Refining a nanobody against ribosomal protein bL21

Our target is the large ribosomal subunit protein bL21 from Spirochaetota, or possibly one domain of it: MKAIIEDRSRQYTVAIGDTLAIDRIEGLEEGKEVTFDNVMMITNDKNETKFGAPFVAGSSVIGKVVNNSIRDPKIIVFKFKRRKGYKRTKGHKQERTLIKIESIKA

Our starting binder is a nanobody of 118 residues: QVQLVESGGGLVQAGGSLRLSCAASRSDVSFNKMGWYRQAPGKQRELVADIFKSGVIVYADSVKGRFTIARDNAKNTAYLQMNSLKPEDTAVYYCNAKEYGYYAPPLWGQGTQVTVSS

A model of the two together, with the target as the first chain:
């Protein structure tokens, strides 16, 4: 089963067991269960698809916050490439919220 | 000066439903999150539900599957649909909102009474 959720004008295709990375949500604690109600589409295991207008009524995606305090791992690449001036051009790192997808309710 | 105004409380029989609304007095203030807390007599105020501006939601375990929170960012309004109400849900329900910033103080409404009779 897969779903497409919307978060802050971005769409994400998710399945149970995925780790979703989204732009950081201030004030969201690690270990908390979270709900996404903005579900645009659900495809079941028989490839039958429900589309929302814009959201599928009564549906949700449930996840657990894995991490809410750490920058994108691309910071590590910075250490191996500093001779190419990446430090001067990499002033911007996106902070992320990582969410493990635990269930999809159709 | 921003104020939060709750409405929709009242008396209802067990198994019934109520819908709470919380409207901010100004639409030009942007809240990181809005939500409800509740306080029964002799107990501490506890979270019921929070909804972030992004639409991400946190529910208390005691209300999952029964309560649904939604928010209209354009109206600076949050809604709490409370279904399958139990006597244990009897409390004063307080709207809460917080602007962005770790140190931004939370705003609280005056509260609305919800009473669930058997």
């Amino acid at each position: 089963m897969k779903a497409i959720i919307e978060d802050r004008s971005r769409q994400y295709t998710v399945a149970i067991g995925d780790t979703l990375a989204i732009d950081r949500i201030e004030g969201l604690e690690e270990g908390k269960e979270v709900t996404f109600d903005n579900v645009m589409m659900i495809t079941n295991d028989k490839n039958e698809t429900k589309f929302g207008a814009p959201f599928v009524a009564g549906s949700s995606v449930i996840g657990k916050v894995v991490n809410n305090s750490i920058r994108d791992p691309k910071i590590i690449v910075f250490k191996f490439k500093r001779r190419k001036g990446y430090k001067r051009t990499k002033g911007h790192k996106q902070e992320r919220t990582l969410i493990k997808i635990e269930s999809i309710k159709a | 000066q921003v104020q939060l105004v709750e409405s929709g409380g009242g008396l209802v029989q067990a198994g019934g439903s109520l819908r709470l609304s919380c409207a901010a007095s100004r639409s030009d203030v942007s809240f990181n999150k809005m939500g409800w807390y509740r306080q029964a007599p002799g107990k501490q105020r506890e979270l019921v539900a929070d909804i972030f501006k992004s639409g991400v939601i946190v529910y208390a375990d005691s209300v999952k599957g029964r309560f649904t929170i939604a928010r209209d960012n354009a109206k600076n309004t949050a809604y709490l649909q409370m279904n399958s109400l139990k006597p244990e849900d009897t409390a004063v329900y307080y709207c809460n909102a917080k602007e962005y910033g770790y140190y931004a103080p939370p705003l609280w409404g005056q509260g609305t009474q919800v009473t669930v009779s058997s």

Numbering runs sequentially along each chain, not by an antibody scheme. All structures and binding effects here are computed, and none has been checked by experiment.

The site has two neighboring parts. One is a target loop from Ile25 to Leu28, with Asp7 and Arg8 nearby. The other is a strand from Lys32 to Phe36, followed by Asp37.

At the loop, the binder's Asn32 in CDR1 and the backbones of Gly101 and Tyr102 in CDR3 hydrogen-bond to the target's Glu26. From CDR2, Phe52 lies against the loop, while Ser54 meets the target's Asp7 and Arg8. The binder's Val56 and Ile57 reach the strand, and its framework Lys64 forms a salt bridge with the target's Glu33. We compare each candidate with the baseline, meaning the best design so far.

1. The predicted effect of Ile57Glu with Tyr102Ile on binding is strongly negative. In the baseline, Ile57 makes a backbone-to-backbone hydrogen bond with the target's Thr35 and rests against Asp37, while Tyr102 bonds to Glu26. The candidate has no reliable docked position. A glutamate beside the target's Asp37 could be repelled, but we cannot separate the two mutations.

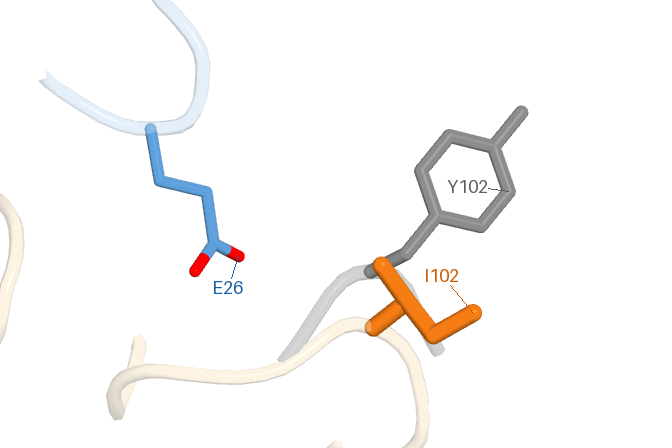
Tyr102Ile near the target's Glu26, with the variant overlaid on the earlier pose, the old side chain gray, the new one orange and target residues blue. These views use one predicted model apiece and draw its polar contacts as dashes; the text counts only contacts that most of the models share.

2. If the binder undergoes Val58Tyr, we expect its complex with the target to form far less readily. This CDR2 valine only grazes the target's Leu28, Glu33 and Val34, yet with tyrosine the model cannot place the binder confidently. The ring may be too bulky for this spot between loop and strand.

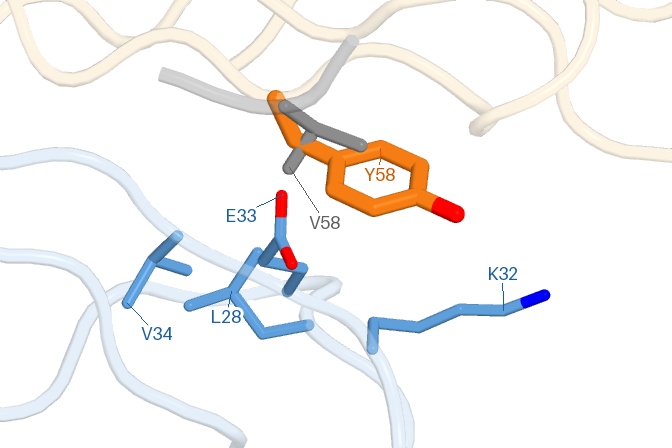
Val58Tyr beside the target's Leu28, Lys32, Glu33 and Val34.

3. The Ile57Phe variant probably binds much less strongly. Isoleucine's contacts with the target's Thr35 and Asp37 give way to an uncertain pose. Phenylalanine keeps the same backbone groups, so the likely trouble is a rigid ring that offers little to a carboxylate neighbor.

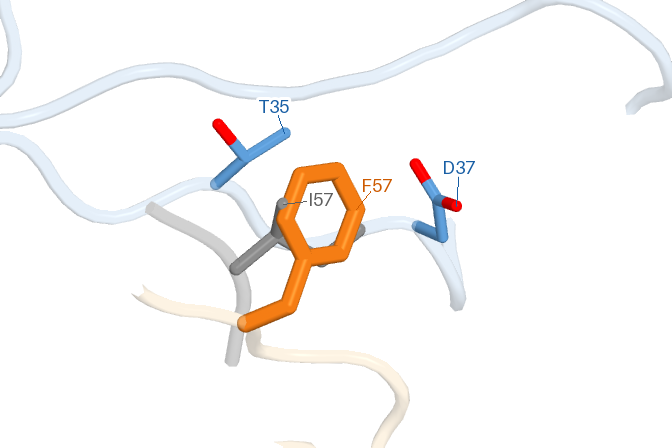
Ile57Phe with the target's Thr35 and Asp37.

4. In our computational screen, Val58Ala is predicted to weaken binding sharply. Valine's light contacts with the target's Leu28, Glu33 and Val34 hardly explain why the alanine variant has no dependable pose. Since a larger and a smaller residue both fare badly, valine's branched shape may help hold CDR2 in position.

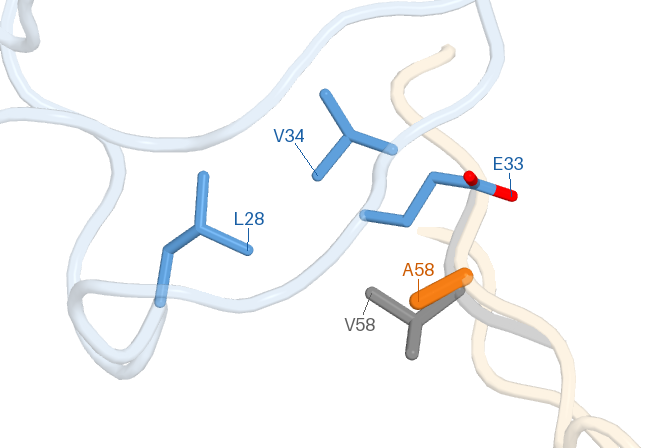
Val58Ala overlaid on the earlier pose, near the target's Leu28, Glu33 and Val34.

5. For Asn32Tyr, predicted affinity falls far below the baseline. The binder's asparagine hydrogen-bonds to the backbone of the target's Glu26, whereas the tyrosine variant finds no convincing placement. A short amide suits a close approach to a backbone, and tyrosine's hydroxyl probably lies too far out to replace it.

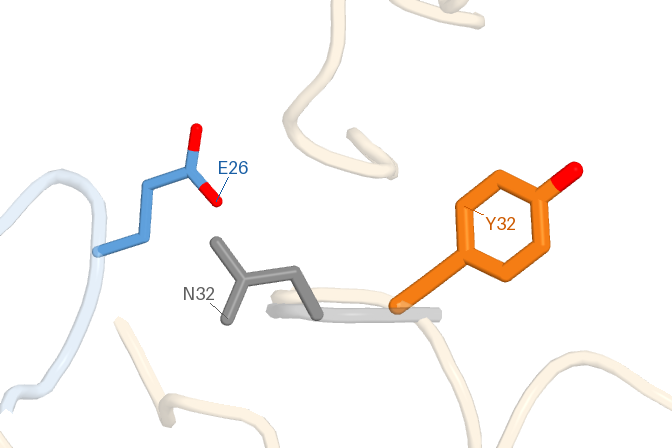
Asn32Tyr next to the target's Glu26.

6. The modeled effect of Ser54Asp with Ile57Val on binding is strongly negative. Ser54 hydrogen-bonds to the target's Asp7 and leans on Arg8, while Ile57 meets Thr35 and Asp37. The candidate's pose is too uncertain to show new contacts. The added aspartate might be repelled by the target's Asp7, or valine might cover the strand less well.

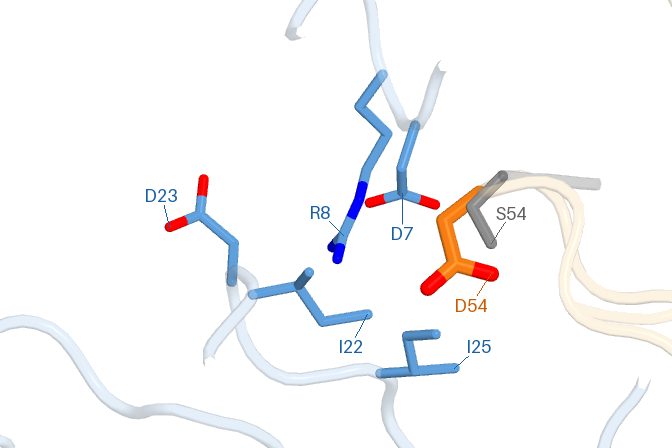
Ser54Asp overlaid on the earlier pose, among the target's Asp7, Arg8, Ile22, Asp23 and Ile25.

7. With Phe52Leu, the complex is expected to form much less readily. The binder's phenylalanine spreads across the target's Ile25, Gly27 and Leu28, and with leucine no clear binding arrangement emerges. Glycine leaves the loop's backbone exposed, so a flat ring may fit here in a way that a branched chain cannot.

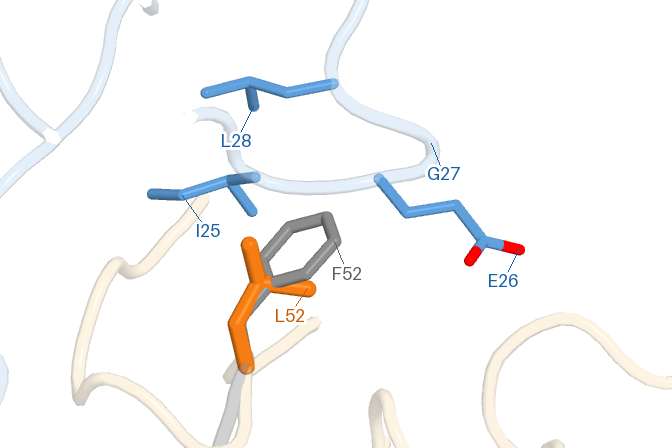
Phe52Leu overlaid on the earlier pose, at the target's Ile25, Glu26, Gly27 and Leu28.

8. The Tyr59Glu variant is predicted to bind far less strongly. This CDR2 tyrosine just brushes the target's Thr35 and Asp37, and the glutamate variant cannot be placed reliably. Negative charge near the target's Asp37 is a plausible cause, though the ring may also support the nanobody's own structure.

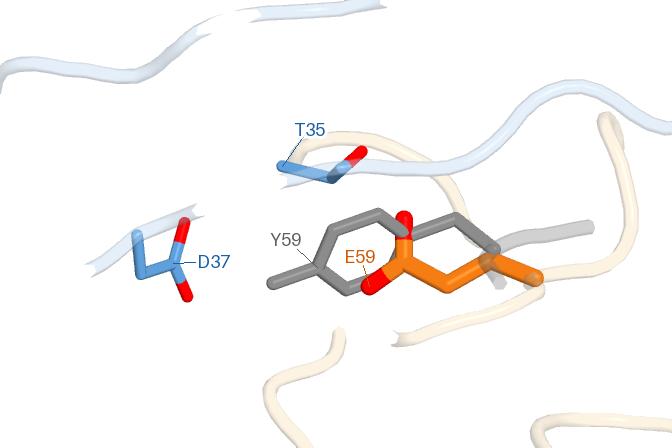
Tyr59Glu near the target's Thr35 and Asp37.

9. Our calculations predict that Ile57Tyr greatly weakens binding. Where isoleucine sits against the target's Thr35 and Asp37, tyrosine yields no trustworthy pose. Adding a hydroxyl does not rescue the ring, which suggests that aromatic bulk fits poorly here.

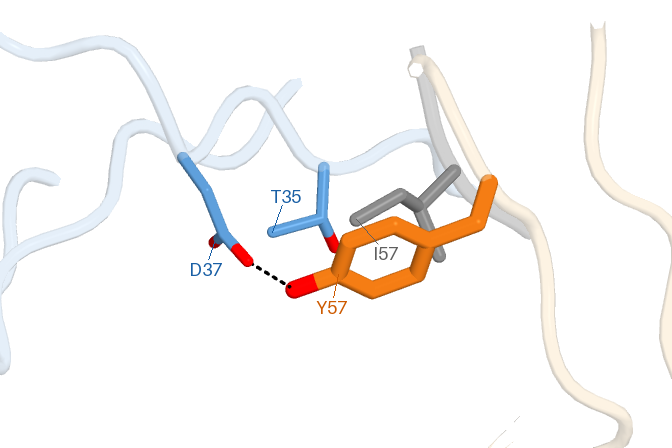
Ile57Tyr with the target's Thr35 and Asp37.

10. For Ile57Lys, predicted affinity improves on the baseline. Lysine keeps the backbone hydrogen bond with the target's Thr35 and the packing against Asp37, and adds a salt bridge to that same aspartate. Its slim, flexible chain seems to do isoleucine's job while supplying a complementary charge, which none of the other replacements offers. We carry Lys57 forward.

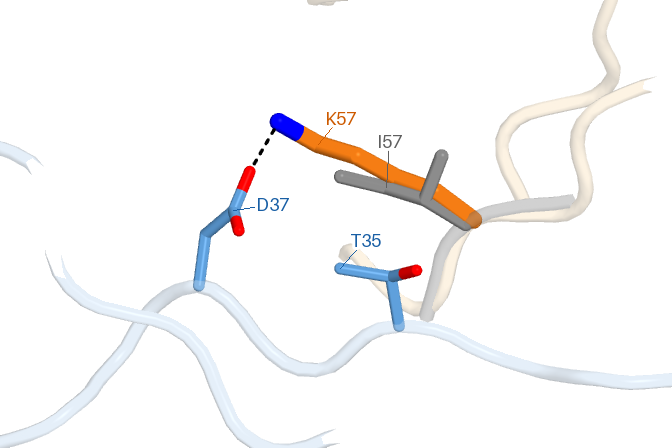
Ile57Lys with the target's Thr35 and Asp37.

11. The computed effect of Asn32Ala on binding is negative. Asparagine's hydrogen bond to the backbone of the target's Glu26 disappears, leaving alanine in only faint contact. Together with the tyrosine result, this suggests that the position needs a polar group at the right reach. We keep Asn32.

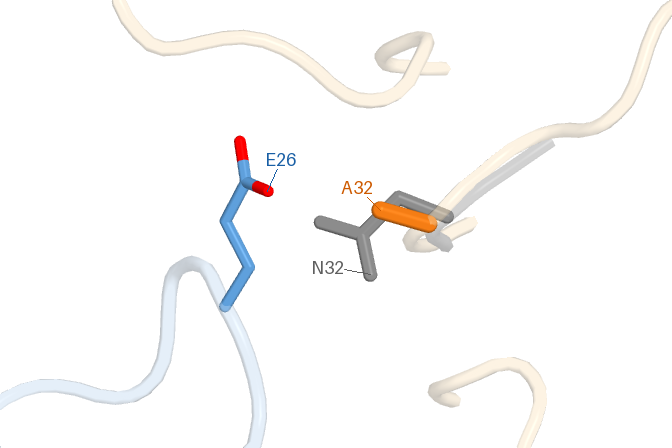
Asn32Ala next to the target's Glu26.

12. If the binder undergoes Phe31Ile and Tyr102Gln, the complex is predicted to form more readily. At position 31 in CDR1, neither residue has a lasting contact with the target. Tyr102 only skims the target's Glu26 in this baseline, and glutamine does the same. The contacts therefore do not explain the gain, and we cannot credit either mutation alone. Both join the baseline.

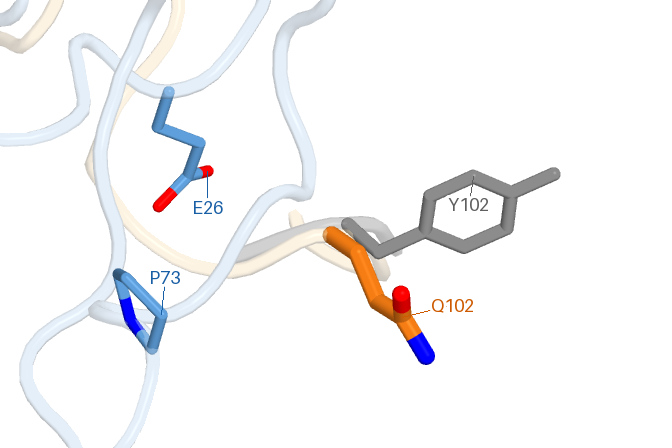
Tyr102Gln with the target's Glu26 and Pro73.

13. The variant with Ser54Tyr and Glu99Asp probably binds much less strongly. Ser54 now simply rests on the target's Arg8, as does the tyrosine replacing it. In CDR3, shortening Glu99 removes a marginal contact with the target's Glu26. Elsewhere, the binder's Gly101 loses its hydrogen bond to Glu26, and its Asp61 no longer sits near the like-charged target Glu33. These wider changes suggest that the binder shifts, and either mutation could be responsible.

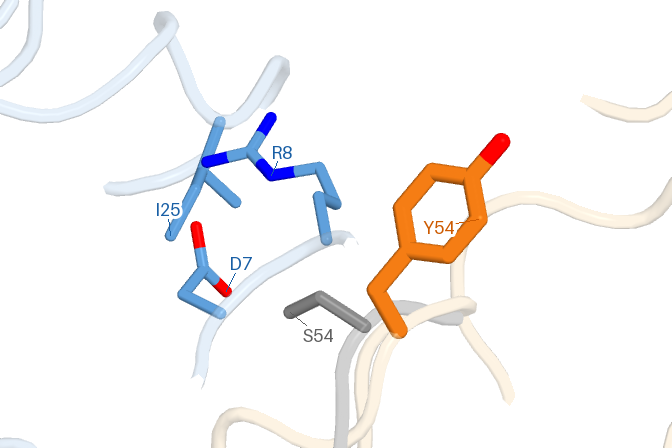
Ser54Tyr beside the target's Asp7, Arg8 and Ile25.

14. In our screen, Val56Tyr is predicted to weaken binding severely. The binder's valine nestles against the target's Ile25, Val34 and Phe36, a hydrophobic patch joining loop and strand. With tyrosine, the model settles on no firm pose. The patch probably lacks room for a large ring with a polar tip.

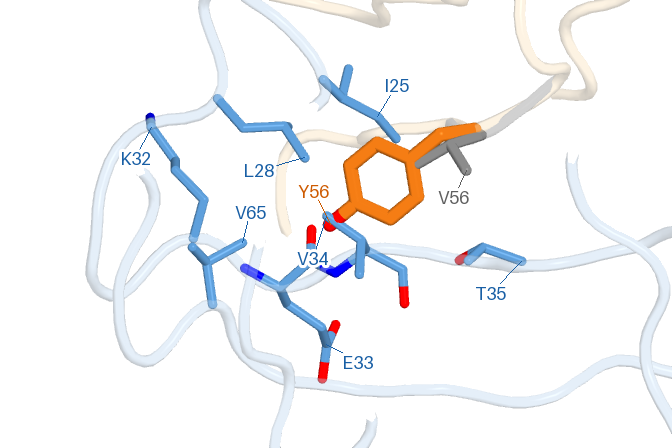
Val56Tyr overlaid on the earlier pose, among the target's Ile25, Leu28, Lys32, Glu33, Val34, Thr35 and Val65.

15. For Phe52Val, predicted affinity drops well below the baseline. Phenylalanine's cover over the target's Ile25, Gly27 and Leu28 again gives way to an unresolved pose. With both leucine and valine faring badly, hydrophobicity alone seems insufficient, and the ring's breadth probably matters.

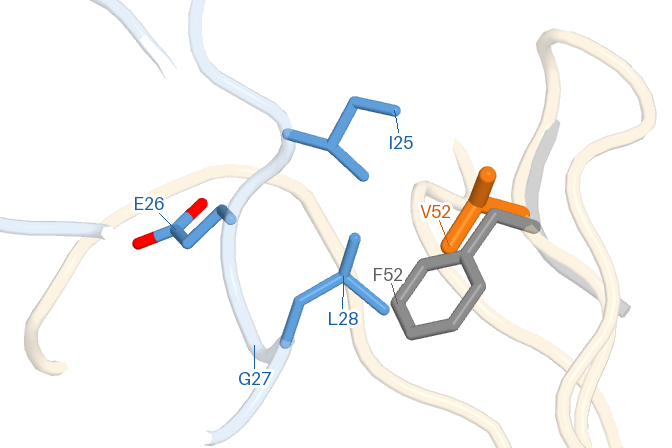
Phe52Val at the target's Ile25, Glu26, Gly27 and Leu28.

16. The predicted effect of Ser54Gly on binding is positive. Serine presses against the target's Arg8, whereas glycine makes only glancing contact with Asp7 and Arg8. No new bond explains the gain. Glycine may ease crowding or let the CDR2 turn relax, which would fit the poor results of the candidates carrying aspartate or tyrosine here, though each had a second mutation. Gly54 enters the baseline.

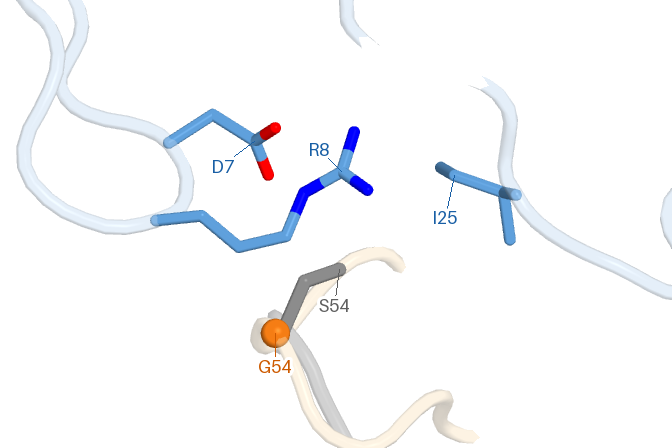
Ser54Gly beside the target's Asp7, Arg8 and Ile25.

17. With Tyr100Ser and Gly101Ala, we expect the complex to form less readily. In CDR3, Tyr100 lightly touches the target's Glu26 and Gly101 hydrogen-bonds to it through the backbone. Neither replacement keeps a steady contact. Alanine may disfavor the backbone shape that this bond needs, but losing the tyrosine could matter too. The baseline stands.

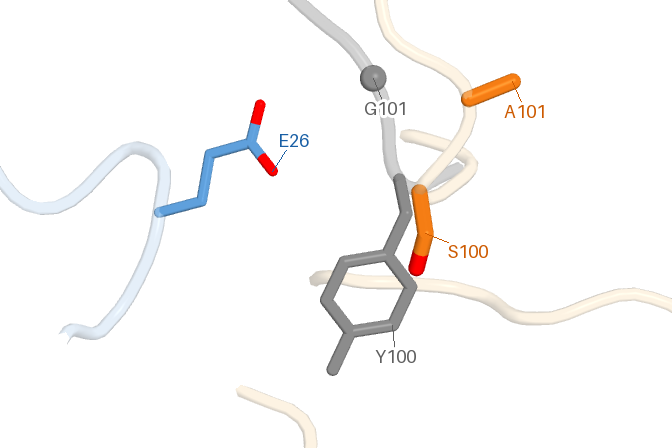
Gly101Ala and Tyr100Ser near the target's Glu26.

The best design overall is candidate 16, which carries Phe31Ile, Ser54Gly, Ile57Lys and Tyr102Gln. Its interface is modeled with confidence, and it is predicted to bind far better than the starting nanobody.

Its sequence is: QVQLVESGGGLVQAGGSLRLSCAASRSDVSINKMGWYRQAPGKQRELVADIFKGGVKVYADSVKGRFTIARDNAKNTAYLQMNSLKPEDTAVYYCNAKEYGQYAPPLWGQGTQVTVSS

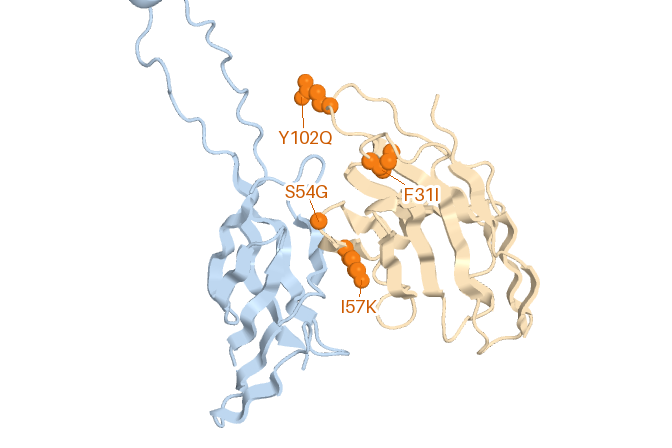
The whole final complex, with the target pale blue, the binder pale orange and the side chains that differ from the start as orange spheres.

So what does this target want from a binder? At the target's loop, the predictions favor a broad aromatic ring at binder position 52, lying over Ile25, Gly27 and Leu28. They also favor hydrogen bonds to the target's Glu26, supplied by a short amide at binder position 32 and the backbone of Gly101. A compact hydrophobic residue at 56 suits the target's Ile25, Val34 and Phe36, and no side chain at all is preferred at 54.

Along the strand, the predictions favor backbone pairing with the target's Thr35 and positive charge facing its acids: binder Lys57 toward Asp37, and Lys64 toward Glu33. The binder's Asp61 remains close to that glutamate, a like-charge pairing that no mutation tests directly. Ile31 and Gln102 are favored as a pair, for reasons the contacts do not reveal.

The predictions argue against aromatic rings at binder positions 32, 56, 57 and 58, against smaller aliphatic residues at 52, and probably against new acids near the target's Asp37. They also favor keeping the binder's Val58 and Tyr59, whose light contacts understate how much they seem to matter.